The target is ArsC, an arsenate reductase from Methanomicrobiaceae, an enzyme of the family that reduces arsenate to arsenite; the sequence used here may be one domain of it. The binder is a nanobody of 114 residues, a single antibody domain that reads its target mainly through three loops, CDR1, CDR2 and CDR3. Residues are numbered sequentially along each chain, not by an antibody scheme.

Target sequence: MTKSKVLFVCSHNAGRSQMAEAYLNARYGDRYAAYSAGNFPSSRMNAVTLRVMAEAGIPMDGYAPKPLDGFMADHFAVAARLCTCADPSLRLPAADRVIERLFPDPSEFYGSEEEKLRGFREVRDLIFAWVDETFGDADG

Starting binder sequence: DVQLQESGGGLVQAGGSLRLSCAASGSILSFIIMGWWRQAPGKEREFVARIFSGGKTNLADSVKGRFTISIDSAENTLALQMNRLKPEDTAVYYCFAFRGSSYWGQGTQVTVSS

Co-folded model of the target and the binder:
Amino acid sequence: MTKSKVLFVCSHNAGRSQMAEAYLNARYGDRYAAYSAGNFPSSRMNAVTLRVMAEAGIPMDGYAPKPLDGFMADHFAVAARLCTCADPSLRLPAADRVIERLFPDPSEFYGSEEEKLRGFREVRDLIFAWVDETFGDADG
Amino acid sequence: DVQLQESGGGLVQAGGSLRLSCAASGSILSFIIMGWWRQAPGKEREFVARIFSGGKTNLADSVKGRFTISIDSAENTLALQMNRLKPEDTAVYYCFAFRGSSYWGQGTQVTVSS
């Protein structure tokens, strides 16, 4: 069975795009193979991202930010940009469908541990809902 | 506030079967993700199985082909059917549910003797 490839892109690939990759693979992995990358990848995953995904029952041990350059020779069914990256020269790899669906930057929810967690949870839930809407089939 | 209660644990011989159930205080169909995790003595809690609303399931590699996760909507329960049990399956098994917040049961002991 050939799975449709999906690429999620954020600037740092340490939060939003990683959430989308992990969720799509967990819930829709029989039809899709999800990947994520960034044009300015961080050195490591955001720890709050790892925590809020584990709270949803989707632990992400071993996930790491990845450079977009490694995906530019591939072809995707869908390539989706999830962040407000300001680089106008950003190029996505070849894709049958290109989506721009911007989510708030959860790292901007600094403050107490509780405030940070709340912000990341909200973005996680928005991403889950969007993935379900975009890649889920209607029942029947 | 959601409460989860596991049942069905116990002592079983290797090669045997057990069926765990998890009852929820509200509608079990209201959760996006439900599942089972387990914790053996001296180890961290580990994923066993999950089921998404709509019916898609994931199983840990160590239990594929032996365990089945399901929802019994008539009984309002989540179930884990465990077949061909091995001593390494010995653990406390926890019911898990997620809808914006995470909910955990108190755990039920499963002991597999050789």

The modelled site combines helix residues Ala26, Arg27, Glu55, Ala56, Arg124 and Phe128 with the loop residues Gly57, Ile58 and Pro59. It is thus partly greasy, partly charged, with exposed backbone to bond to. The structures and the verdicts on binding are all computed; no experiment stands behind them.

Take the starting design as the baseline and consider F52L/F96L/S102T. In the binder, Phe52 (CDR2) packs against target Ala26 and Arg27, Phe96 (CDR3) covers Ala56 and Gly57, and the Ser102 side chain (CDR3) hydrogen-bonds to the backbone of Glu55. If these swaps were adopted, would they be worth keeping for binding?

Prediction: No, binding declines sharply, and the baseline stays. The model finds no placement it trusts, so new contacts cannot be read. Losing two aromatic rings may be part of the reason, but the three swaps are not separated.

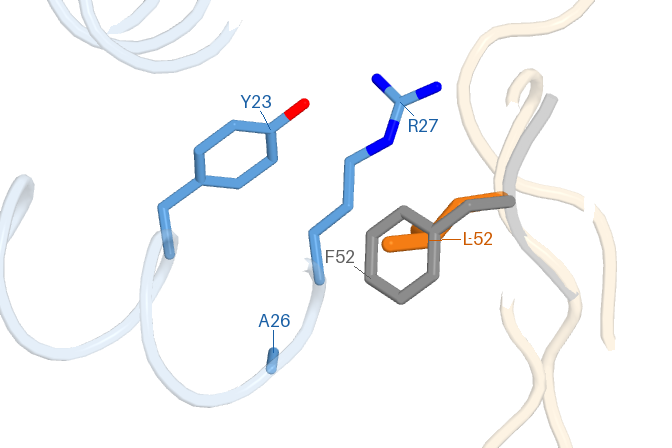
The F52L swap laid onto the earlier design's pose, with the old side chain gray, the new one orange, and target residues Tyr23, Ala26 and Arg27 blue. Dashes in these pictures mark polar contacts in a single prediction; the discussion ignores those that don't recur across predictions.

Next comes I28V/L29S/K56N. Binder Ile28 and Leu29 (CDR1) have no steady contact with the target, while Lys56 (CDR2) lies against target Arg27. Will this variant let the binder engage the target more strongly?

Prediction: Yes, more strongly, and it becomes the baseline. Positions 28 and 29 still make no steady contact. Asn56 stays against Arg27 and adds a side-chain hydrogen bond to that residue's backbone. Removing a positive charge from beside Arg27 plausibly helps.

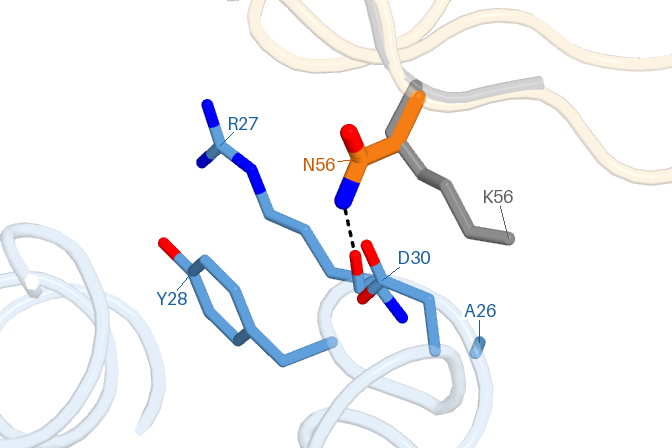
The K56N swap, with target residues Ala26, Arg27, Tyr28 and Asp30.

Now put the lysine back alone: N56K, with Val28 and Ser29 retained. The swap puts at risk Asn56's packing on Arg27 and its hydrogen bond to the backbone there. Any binding penalty?

Prediction: Yes, a penalty, so Asn56 stays. Lys56 gains a salt bridge with target Asp30, yet that does not make up the difference. Lysine's charge near Arg27 may again be the cost. With only this residue changed, the preference for asparagine over lysine is isolated.

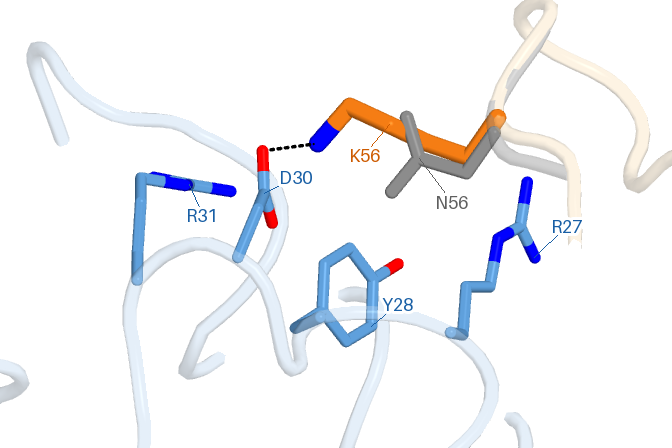
The N56K swap, with target residues Arg27, Tyr28, Asp30 and Arg31.

Consider I33L in CDR1, where binder Ile33 packs on target Ile58. We are trying to decide which designs to keep, so should this variant bind the target worse than the baseline?

Prediction: No, it should bind better, and it becomes the baseline. The contacts do not explain why: Leu33 only grazes Ala56 and Ile58, and the hydrogen bond from Ser53's backbone to Arg27 disappears.

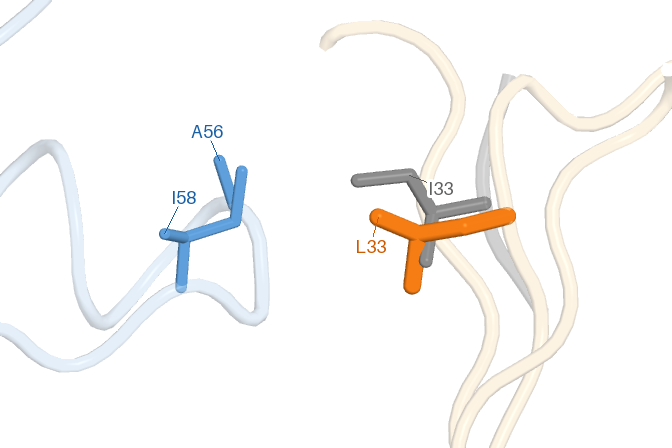
The I33L swap, with target residues Ala56 and Ile58.

The next variant is R50F/F52W/S102P. Arg50 (CDR2) uses its side chain to hydrogen-bond to the backbone of target Gly57, Phe52 packs on Ala26 and Arg27, and Ser102 bonds to the backbone of Glu55. I wonder whether these swaps make a weaker binder of the target?

Prediction: Yes, a much weaker binder; the baseline holds. No reliable arrangement emerges. Phenylalanine and proline cannot supply the side-chain hydrogen bonds of Arg50 and Ser102, a likely handicap, though the blame cannot be divided.

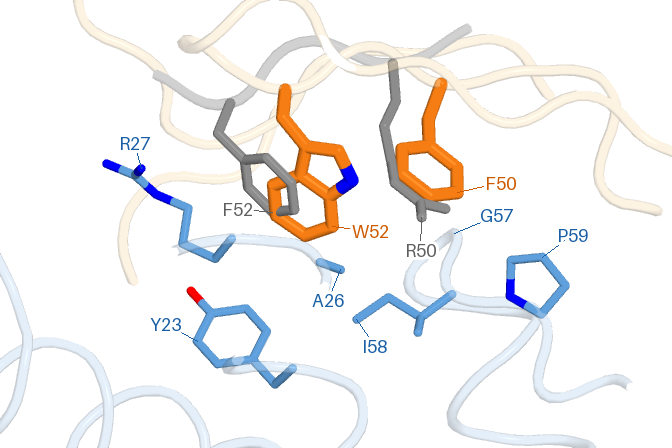
The F52W and R50F swaps, with target residues Tyr23, Ala26, Arg27, Gly57, Ile58 and Pro59.

Now F52D, on its own. Phe52 is the ring resting on target Ala26 and Arg27. If this swap were adopted, would it be worth keeping?

Prediction: No, binding falls far below the baseline, which is unchanged. The model cannot settle the complex. An acid might be expected to suit Arg27, but aspartate is small and charged, and probably cannot replace the ring's greasy surface.

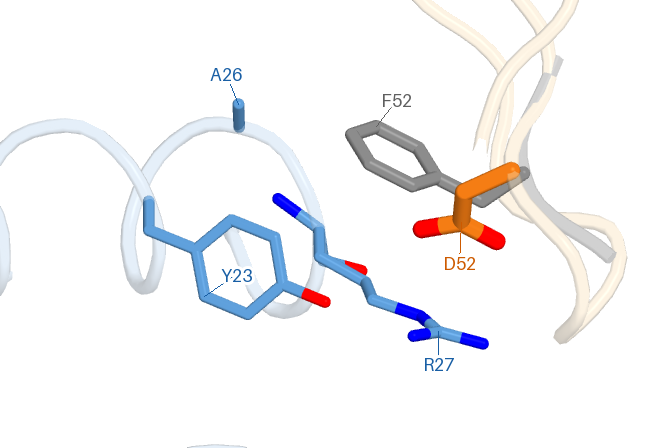
The F52D swap laid onto the earlier design's pose, with target residues Tyr23, Ala26 and Arg27.

Consider S53Y/F96W/S102Y. Ser53 (CDR2) hydrogen-bonds to target Arg27 through its side chain, Phe96 packs on Ala56 and Gly57, and Ser102 holds the backbone of Glu55. Will this variant engage the target more strongly?

Prediction: No, far less strongly, so it is set aside. Its pose is too uncertain to interpret. Three larger side chains at once may be too bulky for a close-fitting surface, but which of them matters is unknown.

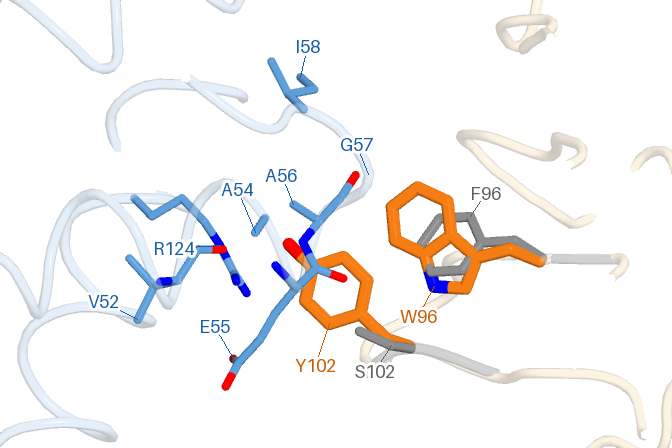
The S102Y and F96W swaps laid onto the earlier design's pose, with target residues Val52, Ala54, Glu55, Ala56, Gly57, Ile58 and Arg124.

Next is I32L/S53D. Ile32 (CDR1) only brushes target Tyr23 and Arg27; Ser53 hydrogen-bonds to Arg27. Any binding penalty from this pair?

Prediction: None; it's a bonus, and the pair joins the baseline. Leu32 now packs on Phe128, and Asp53 forms a salt bridge with Arg27, opposite charges that plausibly help. Elsewhere, Phe98 (CDR3) trades Phe128 for Glu55, and Asn56 loses a hydrogen bond to the backbone of Ala26. The two swaps' shares are not separated.

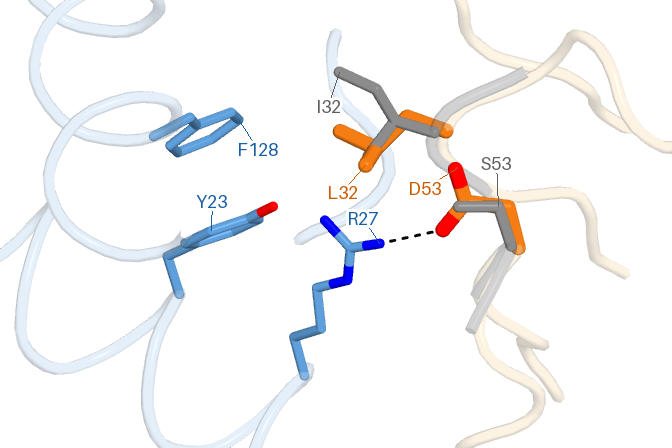
The I32L and S53D swaps, with target residues Tyr23, Arg27 and Phe128.

Try R50Q, at the arginine whose side chain bonds to the backbone of target Gly57. In deciding which designs to keep, should we expect this variant to bind worse than the baseline?

Prediction: Yes, far worse, and Arg50 remains. Yet Gln50 keeps the hydrogen bond to Gly57, and binder Phe47 even gains packing on Pro59. The listed contacts therefore do not account for the drop; the lost positive charge is one possible factor.

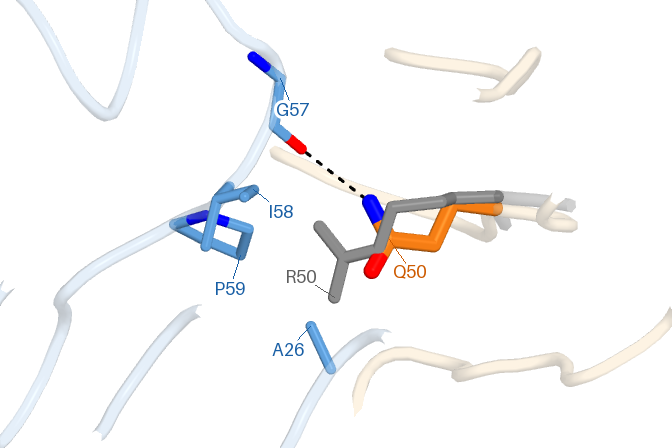
The R50Q swap, with target residues Ala26, Gly57, Ile58 and Pro59.

Now L32G/F98Q. Leu32 packs on target Phe128, and Phe98 on Glu55, Ala56 and Arg124. Could you tell me whether this change makes a weaker binder?

Prediction: Yes, a much weaker one; the baseline stands. The predicted complex is not dependable. Both swaps remove greasy surface, which probably hurts, but they are tested only together.

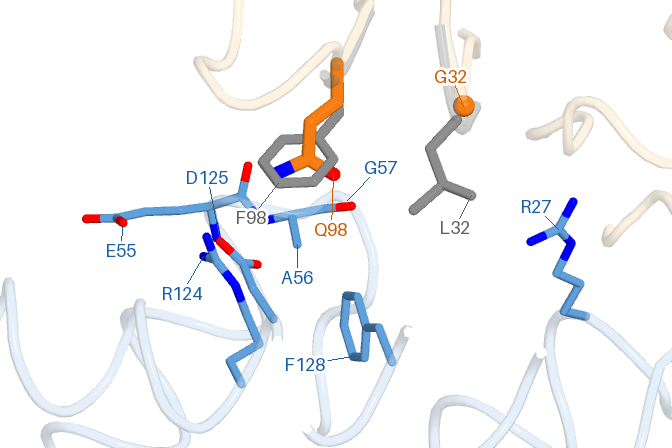
The F98Q and L32G swaps laid onto the earlier design's pose, with target residues Arg27, Glu55, Ala56, Gly57, Arg124, Asp125 and Phe128.

The next variant is L33H/F96L/G100K. Leu33 lightly touches target Ala56, Gly57 and Ile58; Phe96 packs on Ala56 and Gly57; Gly100 (CDR3) just meets Arg124. Would these swaps be worth keeping?

Prediction: No, binding declines steeply, and none is kept. The model offers no trustworthy contacts. Lysine would bring positive charge near Arg124, a plausible problem, but the trio hides each contribution.

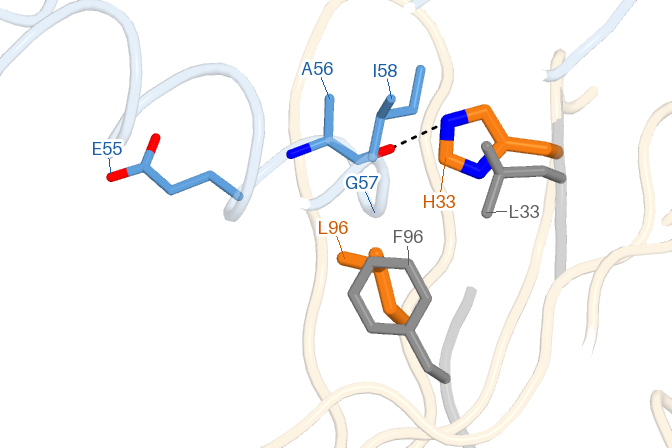
The F96L and L33H swaps, with target residues Glu55, Ala56, Gly57 and Ile58.

Consider L33F/R50H/F98M. Leu33 makes its light contacts with Ala56, Gly57 and Ile58, Arg50 bonds to the backbone of Gly57, and Phe98 packs on Glu55, Ala56 and Arg124. Will the binder engage the target more strongly?

Prediction: No, much less strongly; the baseline carries on. Again the pose is unresolved. Methionine is greasy but lacks phenylalanine's ring, which may contribute, though three changes are entangled.

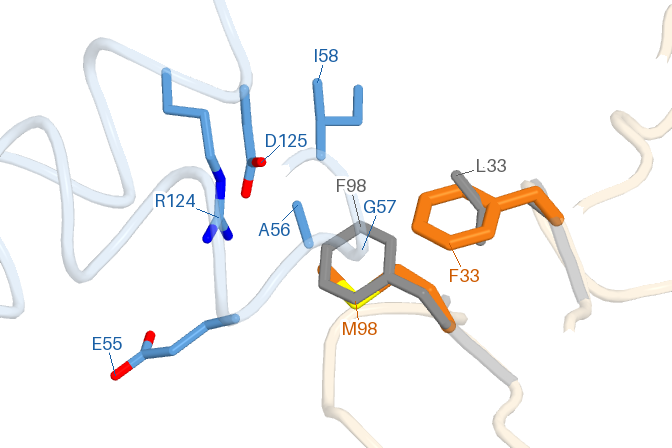
The F98M and L33F swaps laid onto the earlier design's pose, with target residues Glu55, Ala56, Gly57, Ile58, Arg124 and Asp125.

Now D53E, one acid for another. Asp53 holds target Arg27 in a salt bridge. Any binding penalty?

Prediction: Yes, a large one, so Asp53 stays. Glu53 loses the salt bridge, leaving a hydrogen bond from its own backbone to Arg27. The charge is unchanged, so glutamate's extra length is the likely culprit.

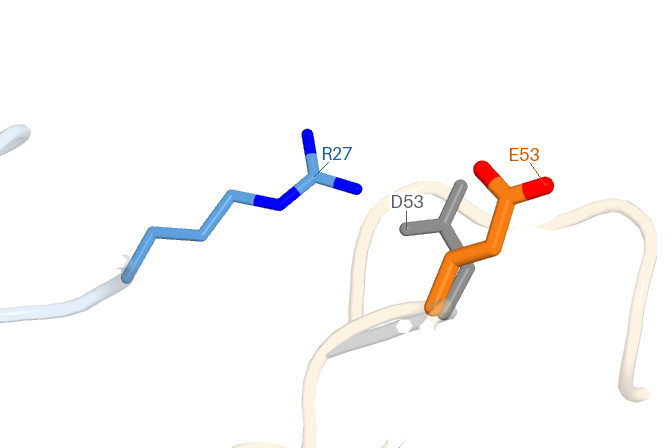
The D53E swap, with target residue Arg27.

Next, N56Y. In the current baseline, Asn56 packs on target Arg27 and hydrogen-bonds to Asp30. Should this variant bind worse than the baseline?

Prediction: Yes, worse, and asparagine is retained. Tyr56 spreads over Ala26, Arg27, Gly29 and Asp30, and Leu32 gains packing on Arg27. More contact does not bring better predicted binding here; losing the hydrogen bond to Asp30 may be part of the cost.

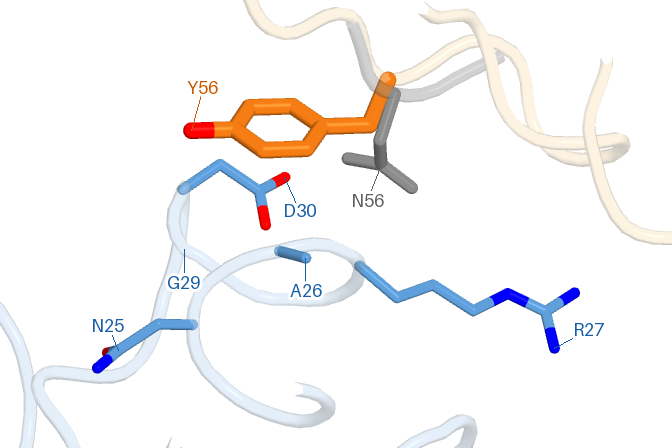
The N56Y swap, with target residues Asn25, Ala26, Arg27, Gly29 and Asp30.

Consider L32I/F52G. Leu32 packs on target Phe128, while Phe52 covers Ala26 and Arg27. Might this change make the binder a weaker one?

Prediction: Yes, far weaker, and the baseline is untouched. No convincing pose appears. Glycine has no side chain to replace the ring, a likely loss, but the isoleucine swap is not judged separately.

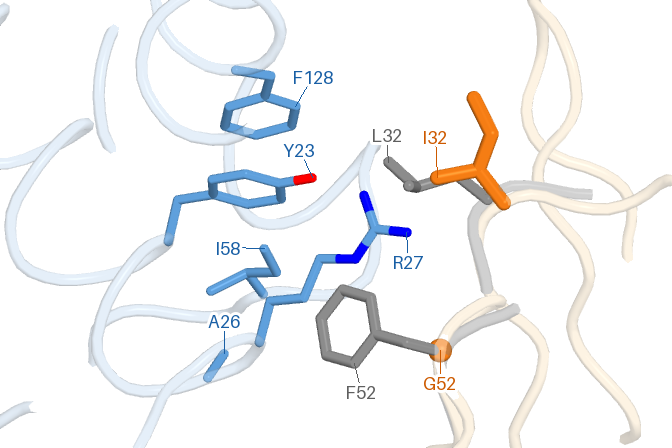
The L32I and F52G swaps laid onto the earlier design's pose, with target residues Tyr23, Ala26, Arg27, Ile58 and Phe128.

Finally, L32F/G54A/F98L. Leu32 packs on Phe128, Gly54 (CDR2) skims Arg27, and Phe98 packs on Glu55, Ala56 and Arg124. Would the variant be worth keeping?

Prediction: No, binding drops heavily. The model does not commit to an interface. Leucine at 98 keeps greasy character but loses the aromatic ring, perhaps a factor; the three effects remain unseparated.

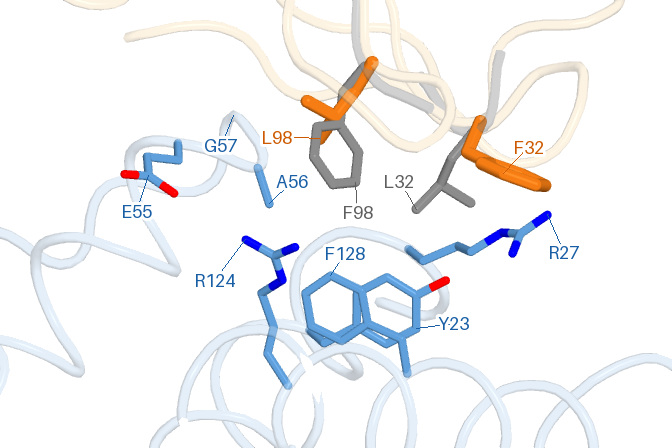
The F98L and L32F swaps laid onto the earlier design's pose, with target residues Tyr23, Arg27, Glu55, Ala56, Gly57, Arg124 and Phe128.

The best design is therefore the baseline set by I32L/S53D, which also carries I28V/L29S/K56N and I33L. It is predicted to bind far better than the start, with a confidently modelled interface.

Final binder sequence: DVQLQESGGGLVQAGGSLRLSCAASGSVSSFLLMGWWRQAPGKEREFVARIFDGGNTNLADSVKGRFTISIDSAENTLALQMNRLKPEDTAVYYCFAFRGSSYWGQGTQVTVSS

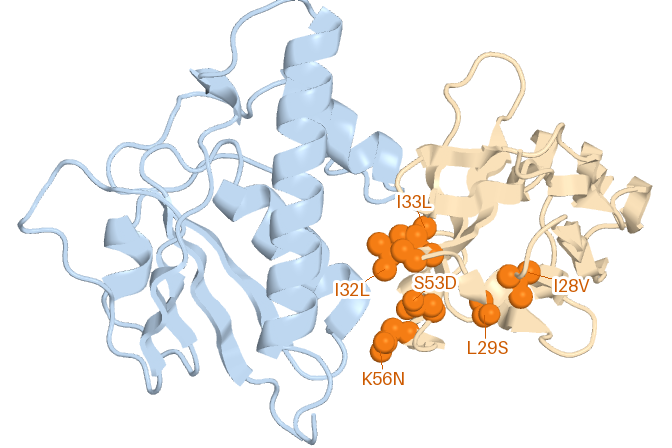
The whole final complex, target pale blue and binder pale orange, with side chains that differ from the start shown as orange spheres.

What does this target want from a binder? The predictions favor an acid of the right length opposite Arg27: Asp53 fits, while Glu53 does not. Beside it, position 56 favors a compact polar asparagine over either lysine or tyrosine. Position 52 wants a greasy surface on Ala26 and Arg27; aspartate alone fails there, while leucine, tryptophan and glycine fail only in company. Arg50 is worth preserving, since even glutamine, which keeps the bond to Gly57, is predicted to be costly.

Leucine is favored over isoleucine at 33. Leu32 is promising against Phe128, but its gain arrived with Asp53. Keeping Phe96 over Ala56 and Gly57, Phe98 against Glu55, Ala56 and Arg124, and Ser102 on the backbone of Glu55 is the cautious choice: every replacement tried there fared badly, though always alongside other swaps. Avoid trading a well-placed side chain for one that merely looks similar or touches more.